The target is an HxlR family transcription regulator.

Target sequence: MTDTDRLPAWCPGDSWCSITTTASLVGKKWHPVIIHRLLSEGPLGFNALQEEVDGISSKVLSESLDDLEDKQIVSRTIVSEKPVRVEYALTELGQSLEPVVSSMAEWGHQHLDPVDEEAASVV

Starting binder sequence: MSSNLSPDQLKAIMKFILRMVMYGFYGGGVTEDDVDKMYEKIEADPELKKAFMELMEKIVKNLAPVAERLKKVLQ

Structure prediction before any mutation:
Amino acid sequence: MTDTDRLPAWCPGDSWCSITTTASLVGKKWHPVIIHRLLSEGPLGFNALQEEVDGISSKVLSESLDDLEDKQIVSRTIVSEKPVRVEYALTELGQSLEPVVSSMAEWGHQHLDPVDEEAASVV
Amino acid sequence: MSSNLSPDQLKAIMKFILRMVMYGFYGGGVTEDDVDKMYEKIEADPELKKAFMELMEKIVKNLAPVAERLKKVLQ
């Protein structure tokens, strides 16, 4: 499990380079769901985004957004000065991931069961 | 896929994509046990596995136009 859960840091072959690159950018636990919510509902403020990502703490969301900003996937914009309000949105690079994220969402809708208690984390 | 991936490398890539699919579909509460259970379902069902491999091919195709920009972010 542990050794096979990690993707190689280098490209193992031409057809898989895109996946390895994507894994390096967005392969952390919360990153795919944050990107998906911003594609669907963005731009969003911090609290609104936290409400869209079930189970994430404020600390983890802040760290995840910092990482996504560092990787140029997400941008932070001050949209109001009185009071100061910040919104998060996908950059042009982040938006270019839409076909990938949409393909994954379509597969999930076709093959995953949202009400199957045995398949859906009945922890 | 027409590559030299080992069975372990292919499994790792499949589970990575599955994890991203499940995080997007269920939200961030997905555990590794959830991913493992779903991976075993995919491996046990030839039609489901075929559909998942088709997803992986779509991902490769859709990332190809942006691959160079993505590589620069990692450097």

All structures here are predictions, and each verdict of stronger, weaker or similar binding comes from computation, not measurement.

## Design 1

What do R19->Y and F52->W do to the starting binder, the first parent?

Result: Computed binding goes down, so the parent stays. Binder Y19 only grazes target K29, and W52 lies against target W107 as the phenylalanine did. The binder shifts and loses contacts with target W16 and I19, perhaps to accommodate the added ring bulk.

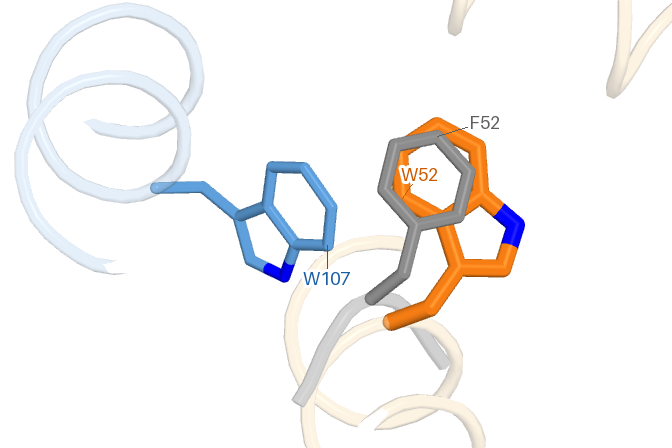
F52->W beside target W107, with the old side chain gray, the new one orange and the target blue. These views use one predicted model apiece and draw its polar contacts as dashes; only those that persist from model to model count as bonds in the text.

## Design 2

How does the binder fare with A51->S and I59->L, both in helix 3?

Result: It ranks better and becomes the parent. Binder A51 hydrogen-bonded to target W107 through its backbone, whereas S51 bonds to both W107 and H111. Binder L59 keeps the isoleucine's target partners, I19, V100 and M104. The new hydroxyl is a plausible source of the gain, though neither mutation is tested alone.

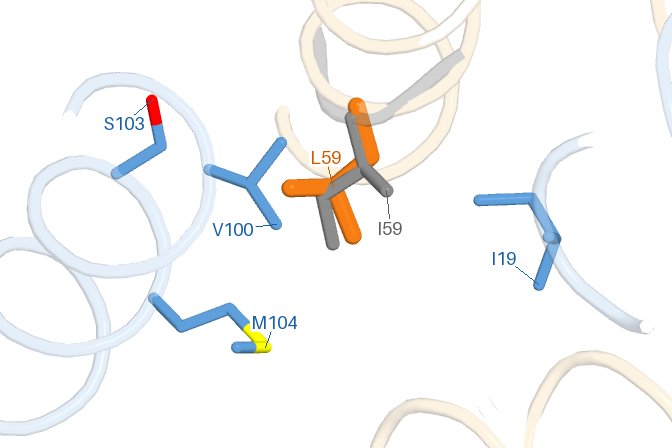
I59->L among target I19, V100, S103 and M104.

## Design 3

What follows from Y23->D in helix 1 and G29->W in the next loop?

Result: Predicted binding is reduced, and both mutations are dropped. Binder Y23 spanned target K28, K29 and P32, while the shorter aspartate reaches only K29. Binder W29 finds target G55, but the backbone hydrogen bond from binder V30 to target K29 disappears. A complementary charge may be a poor substitute for the ring's broad surface.

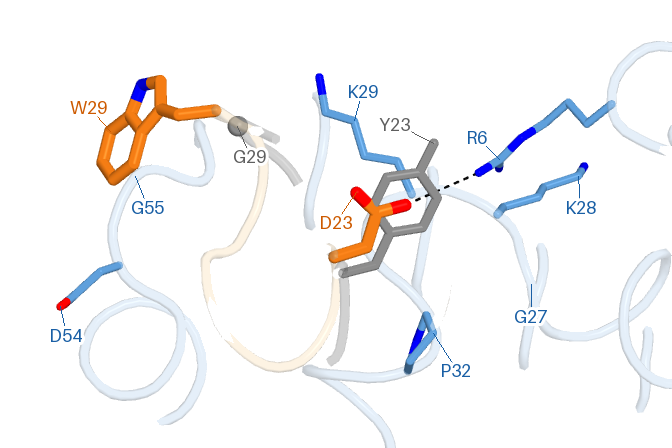
Y23->D and G29->W with target K28, K29, P32 and G55.

## Design 4

Where do L18->V in helix 1 and V73->Q in helix 4 leave the binder?

Result: It is inferior to the parent by the score. Shortening binder L18 removes a faint contact with target W107. Binder V73 rested against target L25 and K71, whereas the polar glutamine only skims target Q72 and L93. Both mutations appear to give up nonpolar contact.

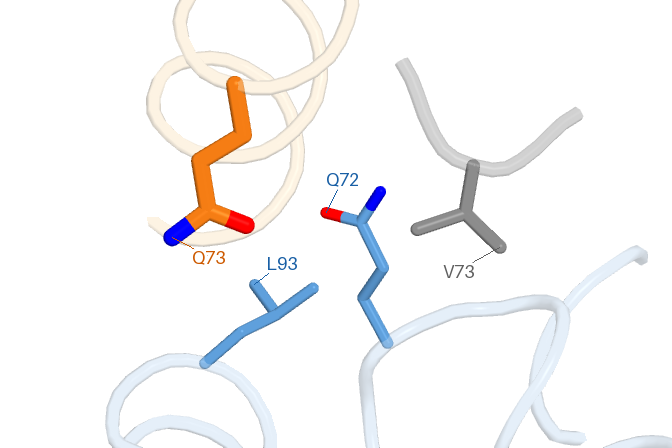
V73->Q near target Q72 and L93, with the old binder overlaid on the new pose.

## Design 5

What happens when helix 3 takes S51->V and L55->Y?

Result: Computed binding falls sharply. Binder V51 touches target H111 but has no hydroxyl, and the serine's hydrogen bonds to target W107 and H111 are gone. Binder Y55 keeps the leucine's target neighbours, S103 and W107. Binder V21 and I42 also lose that tryptophan, suggesting a disturbed fit around it.

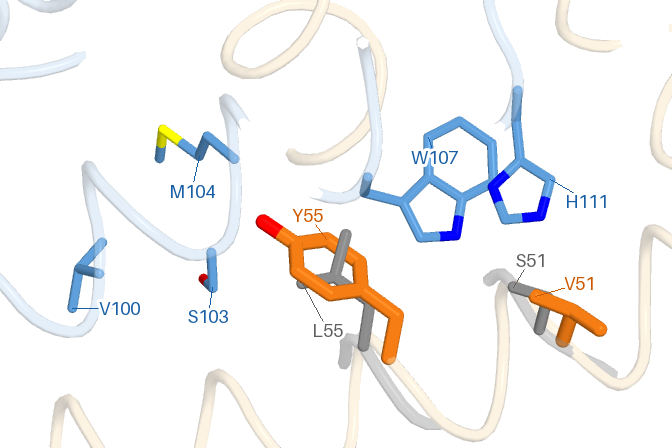
L55->Y and S51->V beside target S103, W107 and H111.

## Design 6

How do M1->S at the binder's N-terminus and K71->Y in its helix 4 affect the ranking?

Result: The design ranks far better, and both mutations carry forward. Binder K71 hardly reached target T21, but the tyrosine lies against target C17, S18 and T21 and hydrogen-bonds to the S18 backbone. Binder S1 replaces methionine's packing against target W16 with a backbone hydrogen bond. Either mutation, or both, could account for the gain.

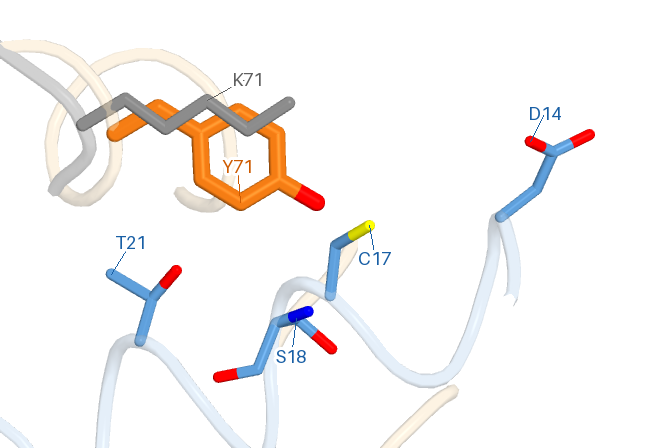
K71->Y with target D14, C17, S18 and T21.

## Design 7

What is the effect of M38->I in helix 2 with R69->Y in helix 4?

Result: Predicted binding is greatly reduced, so design 6 remains the parent. The binder's flexible M38 reached target W107 and L112, while the shorter, branched isoleucine just brushes L112. Binder Y69 meets target L93 as the arginine did, but lacks its charge. The hydrogen bond from binder N62 to target S103 also goes, which may add to the cost.

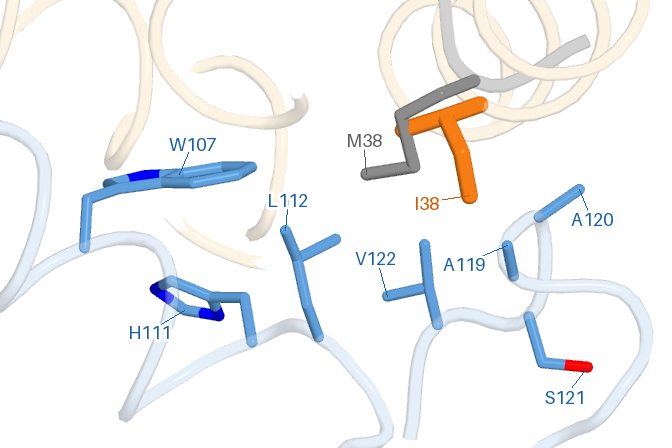
M38->I near target W107, H111 and L112.

## Design 8

Do I13->V and F25->L in helix 1 alter computed binding?

Result: It goes down. Binder residue 13 trades target W16 for I19. Binder L25 keeps target G108 and L112 and exchanges V123 for H109 and P114, while binder M38 loses target W107. Smaller side chains may bury less surface, but the contacts give no clear explanation.

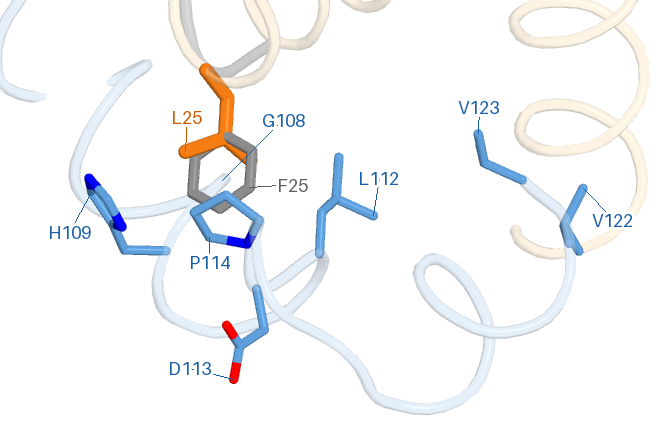
F25->L among target G108, H109, L112, P114 and V123.

## Design 9

How does the parent respond to L48->P and V73->P?

Result: This variant is far inferior by the score. Binder P48 keeps target H111 but loses W107, and binder P73 gives up the valine's contacts with target L25, K71 and Q72. Proline lacks the amide hydrogen used in helical hydrogen bonding, so it may also unsettle helices 3 and 4.

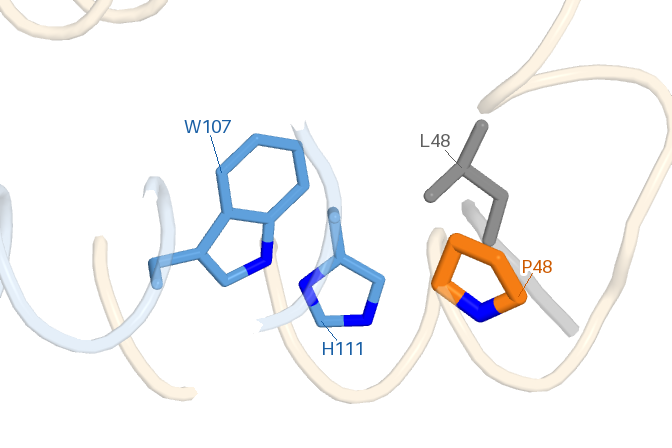
L48->P beside target W107 and H111.

## Design 10

What comes of pairing L5->Q in the N-terminal loop with L59->Y in helix 3?

Result: The pair ranks far worse. Binder L5 lay against target P12 and W16, whereas glutamine only grazes P12 and G13. Binder Y59 keeps target V100 but exchanges I19 and M104 for A23, and the binder moves. A site that accepts isoleucine or leucine may be too tight for tyrosine.

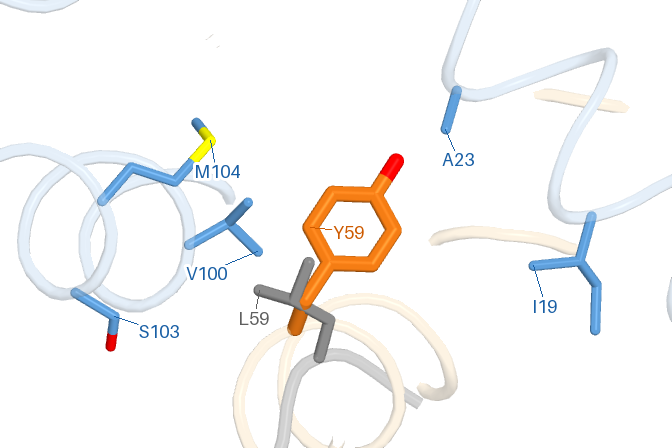
L59->Y among target I19, A23, V100 and M104.

## Design 11

How does a helix 1 carrying I13->L and G24->L compare?

Result: Predicted binding is essentially unchanged, and the parent is kept. Binder L13 retains target W16 and adds I19. Where glycine made only glancing contact, binder L24 nestles among target P32, H36, V101, M104 and A105. Binder F25, V30 and M38 lose contacts, however, which may offset the added packing.

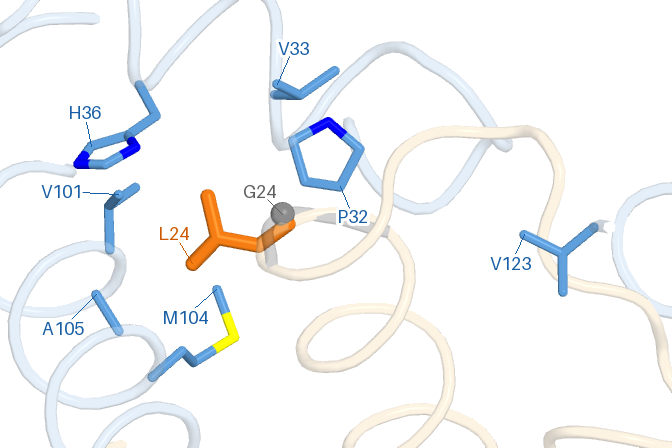
G24->L with target P32, H36, V101, M104 and A105.

## Design 12

What do M20->S in helix 1 and V66->I in the loop before helix 4 bring?

Result: Computed binding drops steeply. Binder M20 stretched across target A23, G27 and M104, but serine makes only light contacts, and the binder changes position. Binder residue 66 stays on the fringe, near target S96. Losing methionine's long nonpolar chain seems the likelier cause, although it is not isolated.

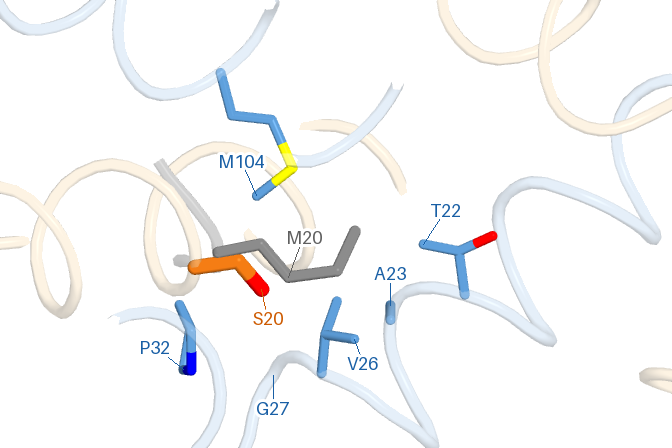
M20->S near target A23, V26, G27, P32 and M104.

## Design 13

Where does a design with S1->L and F52->I rank?

Result: It ranks worse than the parent. Binder L1 merely brushes target W16, without the serine's backbone hydrogen bond. In helix 3, I52 still meets target W107, but binder I42 no longer does. With design 1, this hints that phenylalanine suits position 52, though both tests include another mutation.

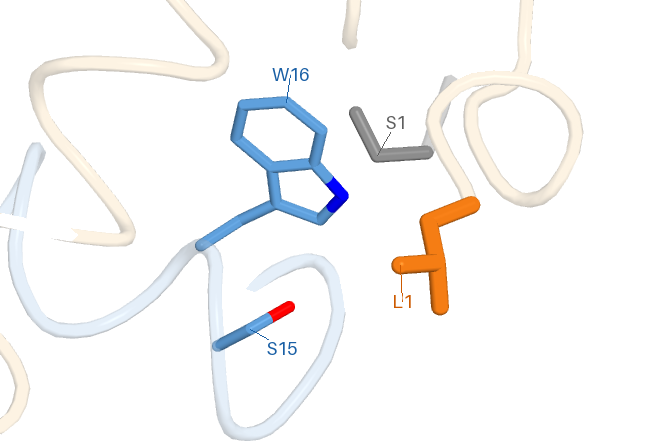
S1->L beside target S15 and W16.

## Design 14

What if helix 1 receives Q9->V and V21->Y?

Result: Predicted binding is much reduced. Binder V21 sat against target M104 and W107. The tyrosine instead reaches target G108 and L112, hydrogen-bonding to the G108 backbone, while binder residue 9 remains peripheral. The binder settles differently, suggesting that making room for the ring costs more than the new bond returns.

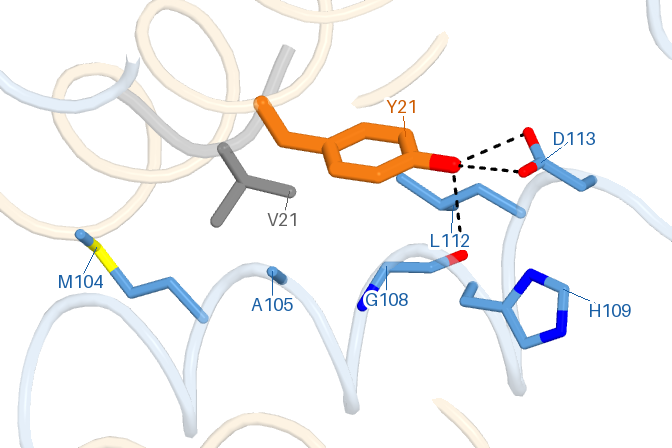
V21->Y near target M104, G108 and L112, with the old binder overlaid on the new pose.

## Design 15

How do S2->F near the N-terminus and F16->M in helix 1 perform?

Result: The design is superior by the score and becomes the parent. Binder S2 scarcely met target W16, whereas phenylalanine covers both W16 and I19. Binder M16 keeps target A23 and trades L7 for T20. Fuller coverage of this nonpolar patch may explain the gain, but the credit cannot be divided between the mutations.

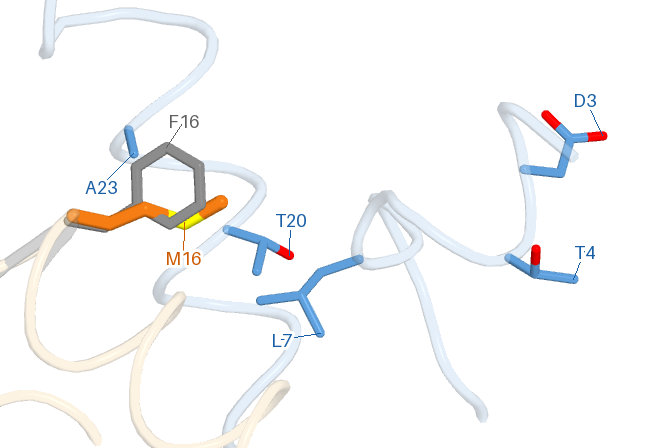
F16->M with target L7, T20 and A23.

## Design 16

What happens when this parent takes G24->L and Y71->K?

Result: Computed binding holds about level, and neither mutation is kept. Binder L24 again fills the space by target P32, H36 and M104. Binder Y71, which in this parent lies against target A9 and W10, gives way to a lysine that only skims target T21. A gain and a loss may cancel, although G24->L brought no net gain in design 11 either.

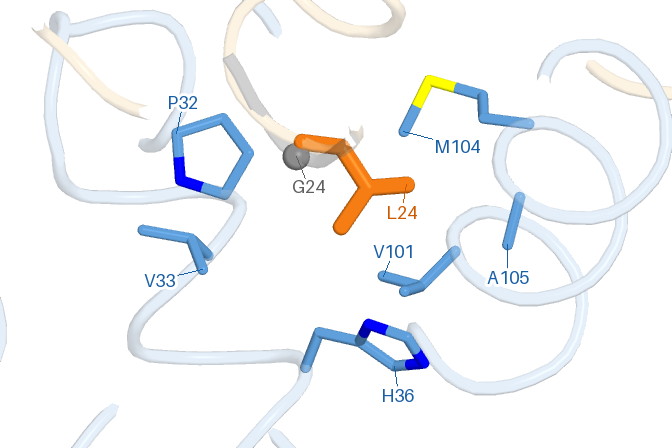
G24->L among target P32, V33, H36, V101, M104 and A105.

## Design 17

How do V21->A in helix 1 and L59->P in helix 3 compare with the parent?

Result: They rank far worse. Binder A21 keeps target M104 but falls short of W107. Binder P59 retains target V100 and picks up S18 and I19, yet loses M104. The hydrogen bond from binder N62 to target S103 also vanishes, consistent with proline distorting helix 3.

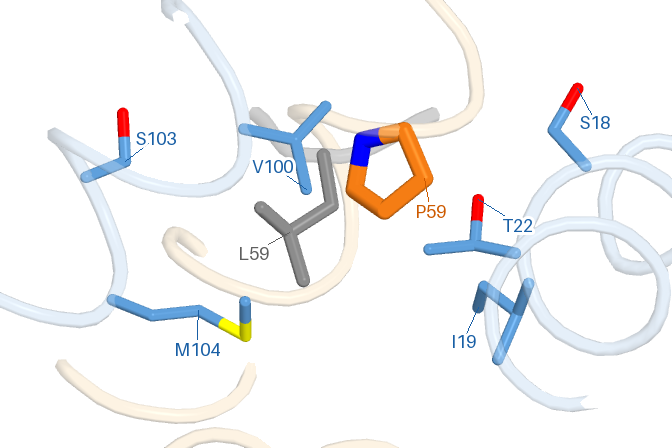
L59->P near target S18, I19, V100 and M104.

## Design 18

What is the outcome of L48->W in helix 3 with V73->E in helix 4?

Result: Predicted binding is reduced. Binder E73 leaves target K71 for Q72 and L93, forming a hydrogen bond to Q72. Binder W48 keeps target H111 but loses W107, as does binder M38. Poorer packing around that target tryptophan may outweigh the new polar contact.

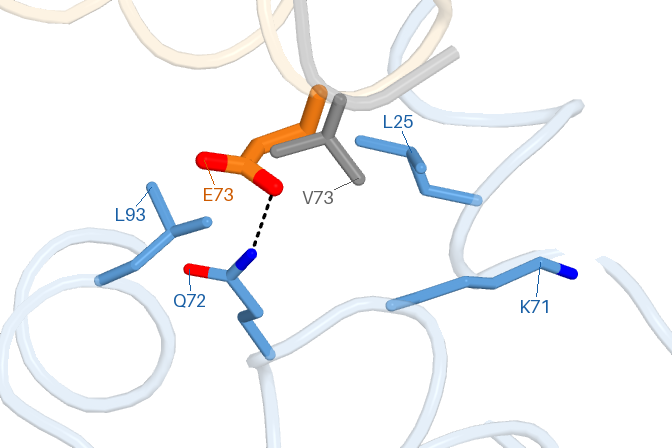
V73->E with target L25, K71, Q72 and L93.

## Design 19

Do I17->V in helix 1 and I42->V in helix 2 move the ranking?

Result: The design ranks about the same, and the parent stands. Binder V17 still reaches target I19, while V42 retains only a light touch on target W107. Each side chain loses just one carbon and stays nonpolar, and new contacts, such as binder L55 with target M104, may compensate.

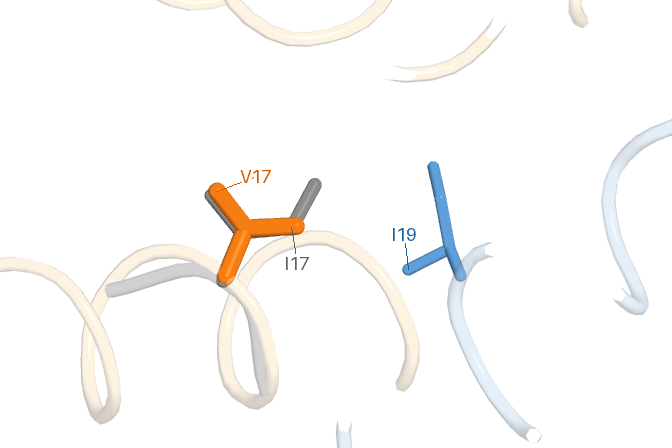
I17->V beside target I19.

## What this target wants

The best design overall is design 15, which carries M1->S, S2->F, F16->M, A51->S, I59->L and K71->Y. It ranks far better than the start, and its interface is predicted with confidence.

Final sequence: SFSNLSPDQLKAIMKMILRMVMYGFYGGGVTEDDVDKMYEKIEADPELKKSFMELMEKLVKNLAPVAERLYKVLQ

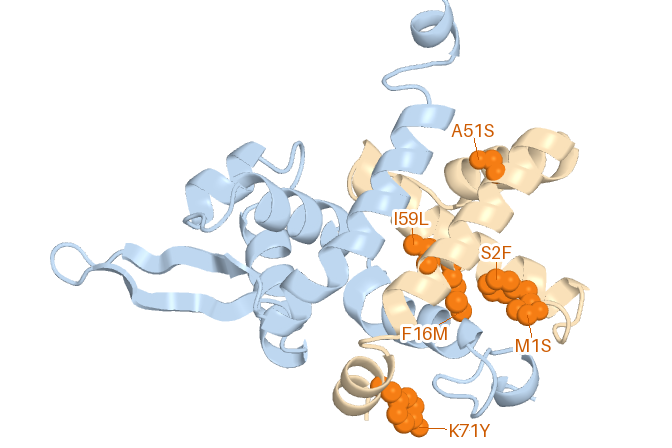
The whole final complex, with the target pale blue, the binder pale orange and side chains that differ from the start as orange spheres.

The predictions favor a closely fitted nonpolar core over target I19, V100, M104 and W107. On the binder, that means a long, flexible methionine at 20 and 38, a compact valine at 21, leucine at 48, 55 and 59, and phenylalanine at 52. Beside this core, small polar side chains supply hydrogen bonds, from binder S51 to target W107 and H111 and from binder N62 to target S103.

Toward the edges, the better-ranked designs use aromatic rings: binder F2 on target W16 and I19, binder Y23 on target K28, K29 and P32, and binder F25 on target G108 and L112. They also carry serine at 1, valine at 73 and tyrosine at 71, although that tyrosine's partners vary and its own contribution is uncertain. Binder positions 17 and 42 appear to tolerate valine, and 13 and 24 leucine.

Because the mutations come in pairs, these preferences are inferences. The predictions argue against proline in the helices, large rings at binder positions 21, 48, 55 and 59, shorter side chains at 20 and 38, and losing the hydroxyl at 51. They favor added contacts that leave the packing around target M104 and W107 intact.